Interviewer: The target is a DUF721 domain-containing protein from a Poribacteria bacterium: MMQYKNTKKNLTEFQSAVVEVYRQQLAKYLPGVDILDAFATDGIIQVRLNDAAMRDFATGKRVVRLAIKVEDQFNVTLLPHVIPHEN

The starting nanobody, numbered sequentially, is: QVQLVESGGGLAQAGGSLRLSCAASGRTSDIHASAWFRQPPGKEREFVAAGIFSEGSTYYADSVKGRFTISRDNAKNTVYLQMNSLKPEDTAVYYCAAFVRSSSGSRNTIIYWGQGTQVTVSS

A model of the two together, with the target as the first chain:
Amino acid sequence: MMQYKNTKKNLTEFQSAVVEVYRQQLAKYLPGVDILDAFATDGIIQVRLNDAAMRDFATGKRVVRLAIKVEDQFNVTLLPHVIPHEN
Amino acid sequence: QVQLVESGGGLAQAGGSLRLSCAASGRTSDIHASAWFRQPPGKEREFVAAGIFSEGSTYYADSVKGRFTISRDNAKNTVYLQMNSLKPEDTAVYYCAAFVRSSSGSRNTIIYWGQGTQVTVSS
Repeated sequence: MMQYKNTKKNLTEFQSAVVEVYRQQLAKYLPGVDILDAFATDGIIQVRLNDAAMRDFATGKRVVRLAIKVEDQFNVTLLPHVIPHEN
Repeated sequence: QVQLVESGGGLAQAGGSLRLSCAASGRTSDIHASAWFRQPPGKEREFVAAGIFSEGSTYYADSVKGRFTISRDNAKNTVYLQMNSLKPEDTAVYYCAAFVRSSSGSRNTIIYWGQGTQVTVSS
């Protein structure tokens, strides 16, 4: 099973497919950037990424550009973000 | 409004092939993408393949990559799923889906589903 599925919160079957596509794009273009969790609120798909997503400015830009590509392909709102660690 | 009708399901032997069809009618010009999902016995419906009409991009679940191919005949408003090298774990009800942009102009997608077609793969 895919890692992003460890927390199923408010994702429709369609939204789960979108998240899977985004995972495949990250694995292809940004190995090391992984999805920790995904959920949807009010039709907005939110994707929690590990901190490799913010390793440097260029990586952060590519994370966003890949998300925009998936947004346009599926006509959704897809927001990647890094969940802060308390430590 | 869009109506989808799947066909082509049935019984196959492991290693065999089937071709599923999904015929669309109604306001088919509004469809921007199509997909196949499947529901194995006792499991939730899962993604199989998607095709984006405007750019021809395709996506596949890891479990079917290299074995299944999604394609489209624009003239017939029909989407296909060519299923090769079938395995018993491919046994499921297969659903086609059409993705339509919401008339509200927001980034919302309306999804139309077909009724499903049974695929059974025996060893």

Where do they meet?

Designer: On a mostly helical surface. The binder's framework covers target E13 and A17, CDR2 surrounds target Q73 and F74, and CDR3 reaches target F14 and the stretch from E71 to V76. All structures and outcomes here are predictions, untested by experiment. Each candidate is compared with the reference, the best design so far.

Interviewer: Which way does E55→A/T109→I move binding?

Designer: Sharply downward in the prediction, with no reliable pose. Binder E55 hydrogen-bonds to target Q73, and T109 to the backbone of target F74 and N75. Neither new side chain can hydrogen-bond, which may explain it.

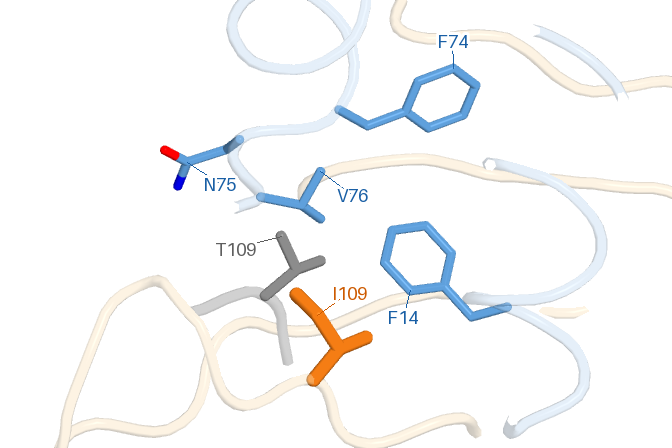
T109→I beside target F14, F74 and N75, with the old side chain gray, the new orange and the target blue. Throughout, dashed lines are the polar contacts of just the one model drawn; the description keeps to bonds found in a majority of the models.

Interviewer: Does S57→K/T109→S favour binding?

Designer: It strongly disfavours predicted binding, leaving the pose uncertain. Lysine replaces a short hydrogen-bonding partner of target Q73. Serine keeps threonine's hydroxyl but lacks its methyl, possibly weakening contact with target F14.

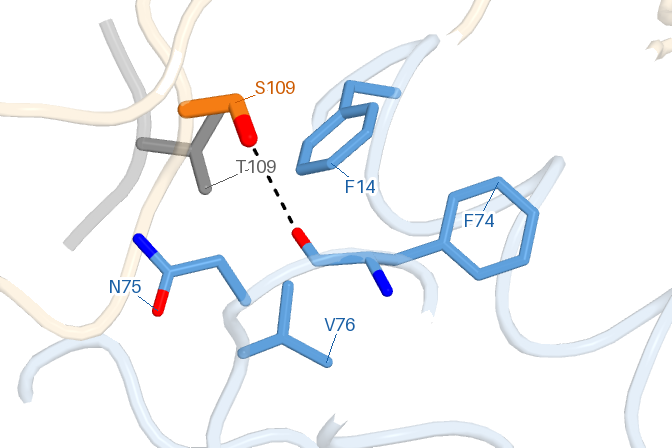
T109→S near target F14, F74 and N75.

Interviewer: Is I52→V/F99→H the better binder?

Designer: No, predicted far worse, without a dependable pose. Both original residues touch target F74. Valine is shorter and histidine more polar, so either could loosen that hydrophobic contact.

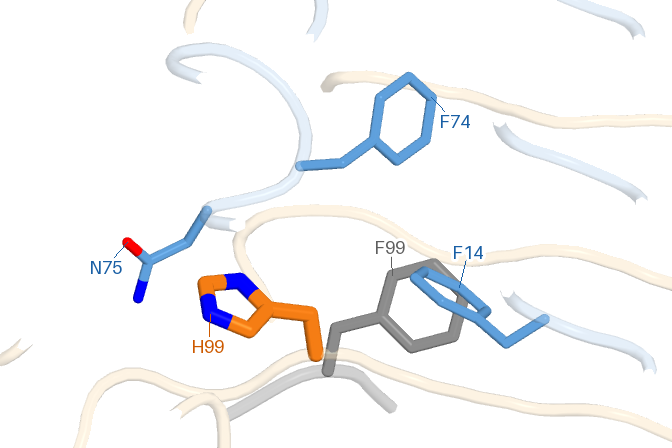
F99→H near target F14 and F74.

Interviewer: What direction does I52→L/Y59→N take?

Designer: Predicted binding deteriorates greatly, and the placement becomes unclear. Binder Y59 lies against target V21 and F74 and hydrogen-bonds to Q73. Asparagine probably cannot span that surface, though leucine's different branching may also matter.

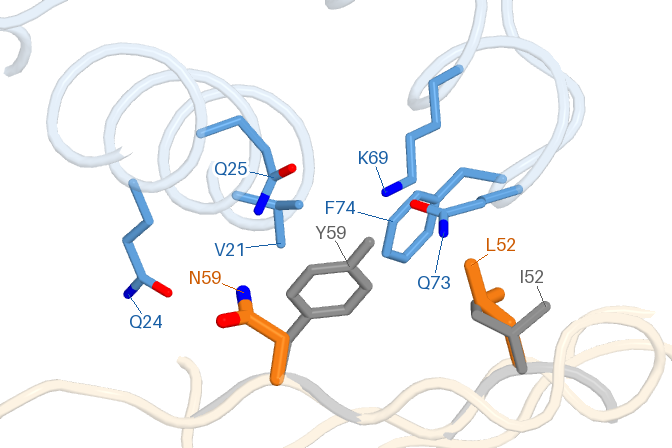
Y59→N/I52→L laid onto the reference pose, near target V21, Q73 and F74.

Interviewer: Does H32→T/R101→Q help or hinder?

Designer: It hinders predicted binding badly, with no settled pose. Binder H32, in CDR1, only grazes the target, whereas R101 rests against target N75 and hydrogen-bonds to it. The shorter, neutral glutamine is my suspect, but neither mutation appears alone.

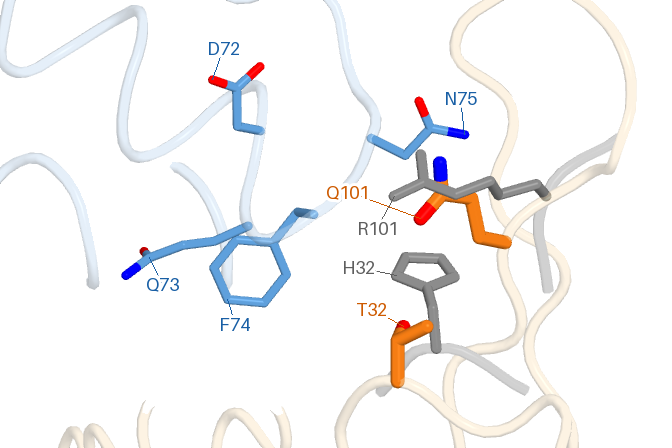
R101→Q/H32→T near target D72, Q73, F74 and N75.

Interviewer: Does H32→S/E55→D bind better?

Designer: Yes, predicted far better, and it becomes the reference. Binder S32 makes no lasting contact, while D55 keeps the hydrogen bond to target Q73 with less surrounding contact. A shorter acid may hold that bond with less flexibility, but the contacts don't establish why the pair gains.

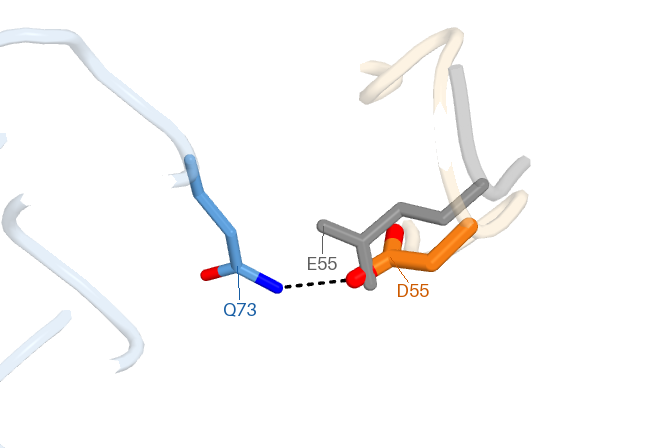
E55→D beside target Q73.

Interviewer: Where does Y59→L/R107→K send binding?

Designer: Steeply down in the model, which finds no convincing pose. Binder R107 forms a salt bridge with target D72 and a hydrogen bond to the E71 backbone. Lysine keeps the charge but not arginine's broad, flat tip, and leucine lacks Y59's hydroxyl for target Q73. Either loss could matter.

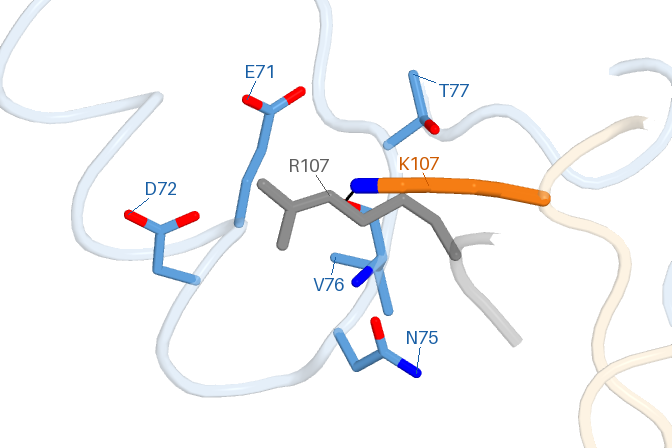
R107→K near target E71, D72 and V76.

Interviewer: Is S102→G/N108→Q favourable or unfavourable?

Designer: It favours predicted binding, and both mutations enter the reference. Binder position 102 still only brushes target N75, and 108 still bonds to it through the backbone. Glycine might let CDR3 settle more comfortably, but these unchanged contacts offer no explanation.

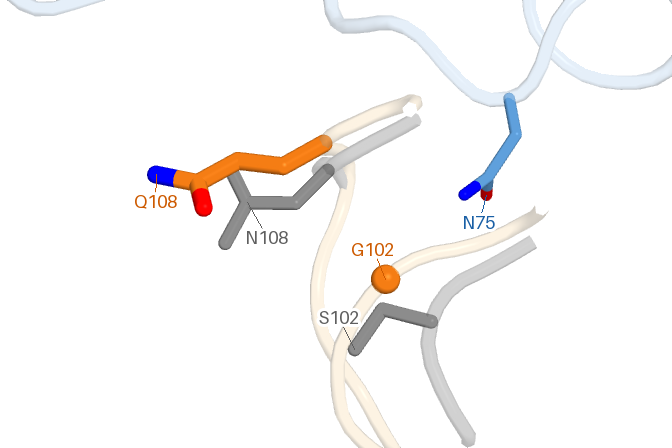
N108→Q/S102→G beside target N75.

Interviewer: Does F99→V/I111→P outperform that reference?

Designer: No, predicted comparable, so the reference stays. Binder V99 still meets target F14 and F74, and P111 meets F14, suggesting smaller hydrophobic residues are tolerated. Binder V100 gains a backbone hydrogen bond to target N75, while R101 loses its contacts with target D72 and N75.

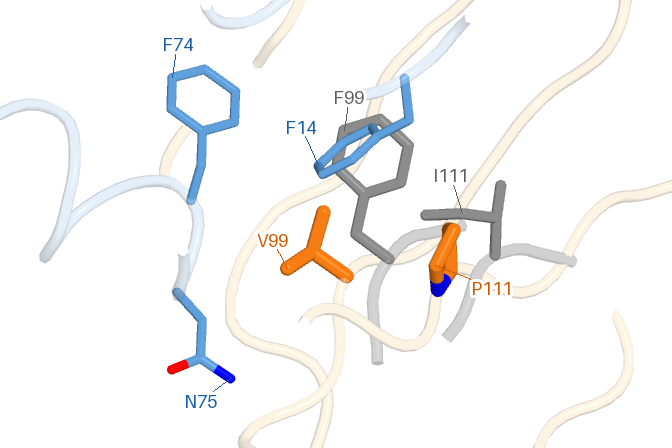
F99→V/I111→P near target F14, F74 and N75.

Interviewer: How does binding shift with R101→L/S106→Y?

Designer: It is expected to fall steeply, and no pose is trustworthy. Leucine cannot make R101's hydrogen bonds to target N75 and the D72 backbone. Binder S106 bonds to N75 through its own backbone, which a bulky tyrosine might displace.

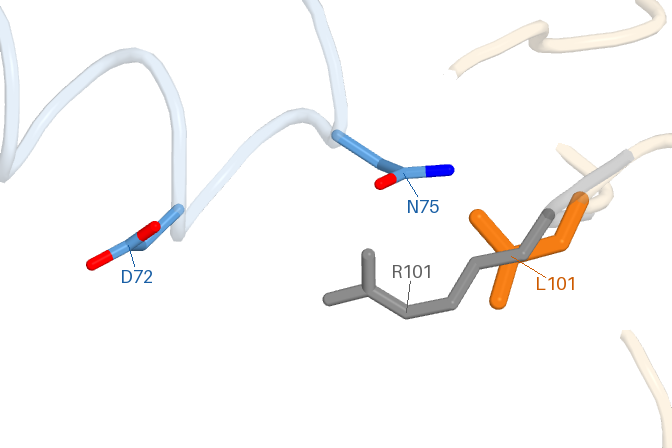
R101→L near target D72 and N75.

Interviewer: Does I52→M/I111→Q work for or against binding?

Designer: Strongly against, in the prediction. Binder M52 still touches target Q73 and F74, and Q111 touches F14, but binder A50, Y59 and F99 all lose contact with F74. Methionine may disturb the fit around that ring, while glutamine puts a polar group against hydrophobic F14.

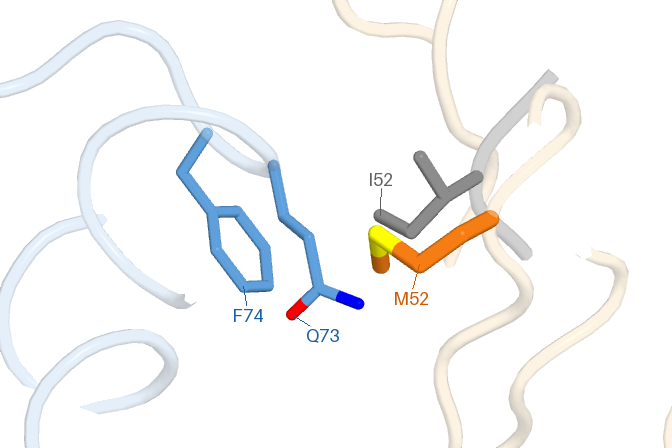
I52→M beside target Q73 and F74.

Interviewer: Is Y59→W/S106→L an improvement?

Designer: No, predicted much worse. Binder W59 covers target V21, Q25, Q73 and F74 as tyrosine does, but loses the hydrogen bond to Q73. L106 loses the backbone bond to target N75. Covering the surface apparently isn't enough without those polar links.

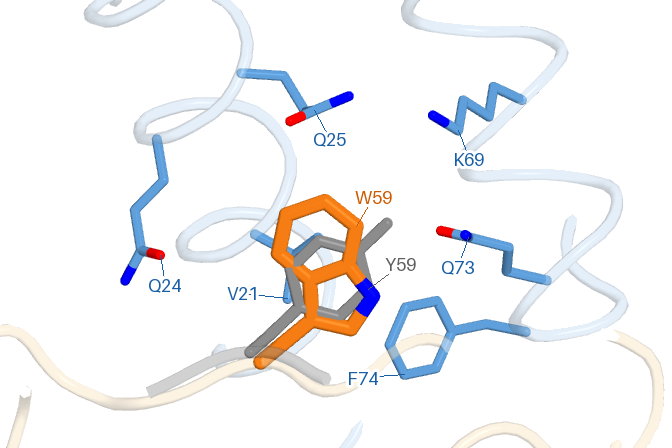
Y59→W near target V21, Q25, Q73 and F74.

Interviewer: Which way does A50→H/Y59→T go?

Designer: Predicted binding drops heavily, with the pose unresolved. Binder A50 sits against target F74, where histidine may be too large. Threonine has a hydroxyl, but probably lacks tyrosine's reach to target Q73.

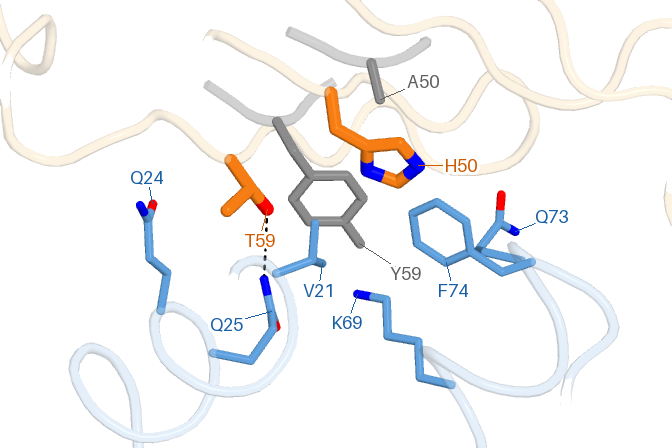
Y59→T/A50→H near target V21, Q73 and F74.

Interviewer: Does I52→L/I111→Y favour binding?

Designer: It greatly disfavours modelled binding, and no clear pose emerges. Leucine reshapes the contact with target Q73 and F74, and tyrosine may crowd target F14. Both candidates carrying L52 fare badly, though each has another mutation.

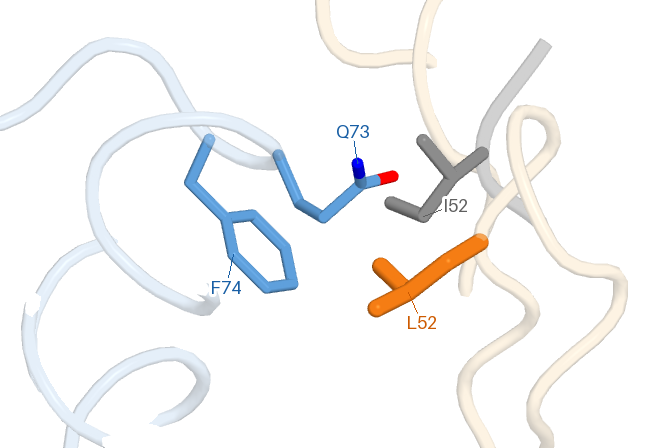
I52→L beside target Q73 and F74.

Interviewer: Is D55→H/R107→V the stronger binder?

Designer: No, predicted far weaker, with no secure placement. Histidine replaces the acid that bonds to target Q73, and valine can neither pair with target D72 nor donate side-chain hydrogen bonds to E71 and N75. Both sites plausibly suffer.

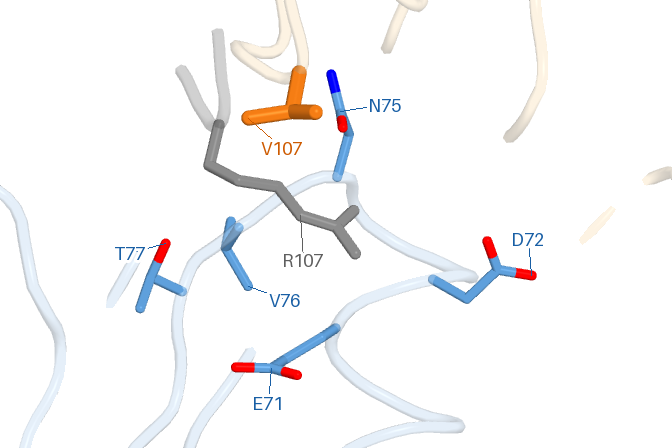
R107→V near target E71, D72 and N75.

Interviewer: What happens to binding with A50→G/R107→L?

Designer: It deteriorates markedly in the prediction, leaving the pose in doubt. Glycine removes the methyl touching target F74. Leucine could offer hydrophobic contact with target V76, but presumably cannot replace arginine's salt bridge and hydrogen bonds.

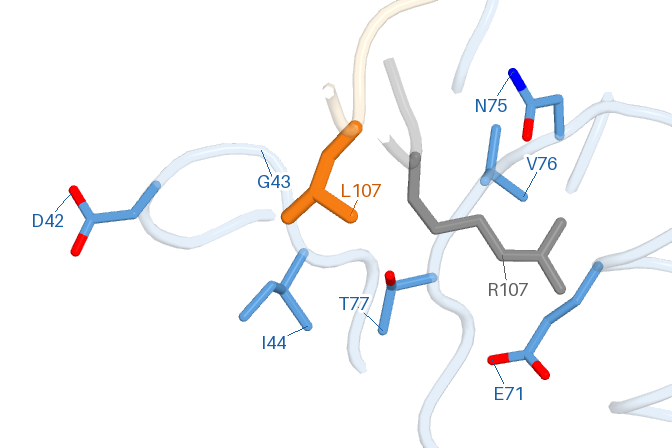
R107→L near target E71, N75 and V76.

Interviewer: Does S32→H/F99→L help or hinder?

Designer: It helps predicted binding and becomes the reference. The restored binder H32 skims target Q73, F74 and N75, and L99 keeps contact with target F14 and F74. Leucine may fit between those rings more easily, but the contacts don't explain the gain: binder R101 loses its bond to the target D72 backbone, and R107 lets go of N75.

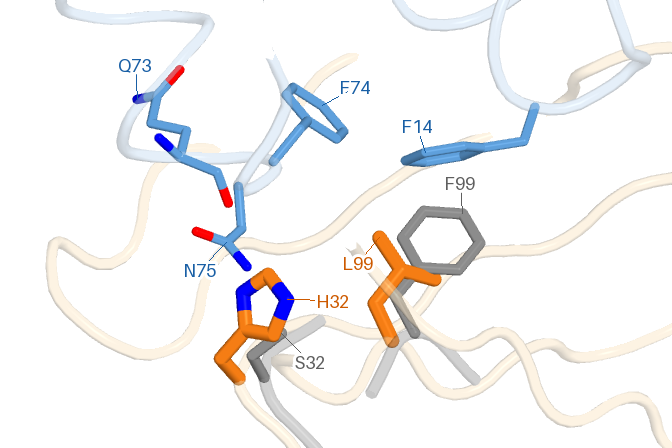
F99→L/S32→H near target F14, Q73, F74 and N75.

Interviewer: Which design is best overall?

Designer: That last one, carrying E55→D/F99→L/S102→G/N108→Q. It is predicted to bind far better than the start, with a confidently modelled interface. Since histidine returns at 32, the serine isn't needed for that gain.

Its sequence is: QVQLVESGGGLAQAGGSLRLSCAASGRTSDIHASAWFRQPPGKEREFVAAGIFSDGSTYYADSVKGRFTISRDNAKNTVYLQMNSLKPEDTAVYYCAALVRGSSGSRQTIIYWGQGTQVTVSS

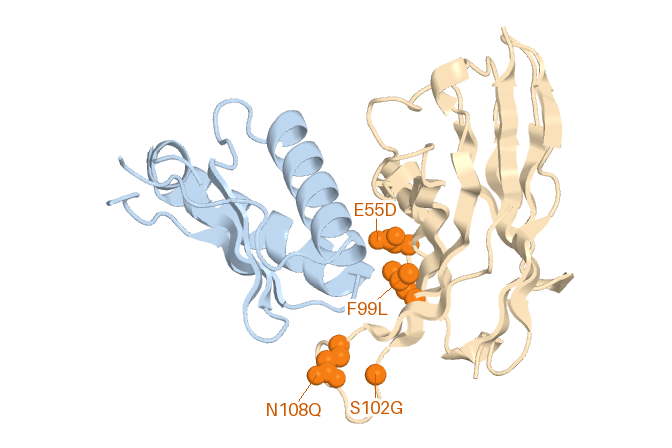
The final complex, with the target pale blue, the binder pale orange and side chains differing from the start as orange spheres.

Interviewer: What does this target want from a binder?

Designer: The predictions favour a close hydrophobic fit around target F14 and F74, from binder A50, I52, L99 and I111, ringed by hydrogen bonds. Target Q73 takes them from a short acid at 55, serine at 57 and tyrosine at 59. Target N75 is held by T109 and the backbone at 106 and 108, with R101 alongside, and target D72 pairs with R107. Framework F37, R45 and F47 cover target E13 and A17, though no candidate varies them.

The mutations come in pairs, so individual blame is uncertain. Still, the predictions argue against replacing I52, Y59, R107 or T109, even with similar residues, resizing A50, adding bulk at 106, or putting polar side chains at 99 and 111.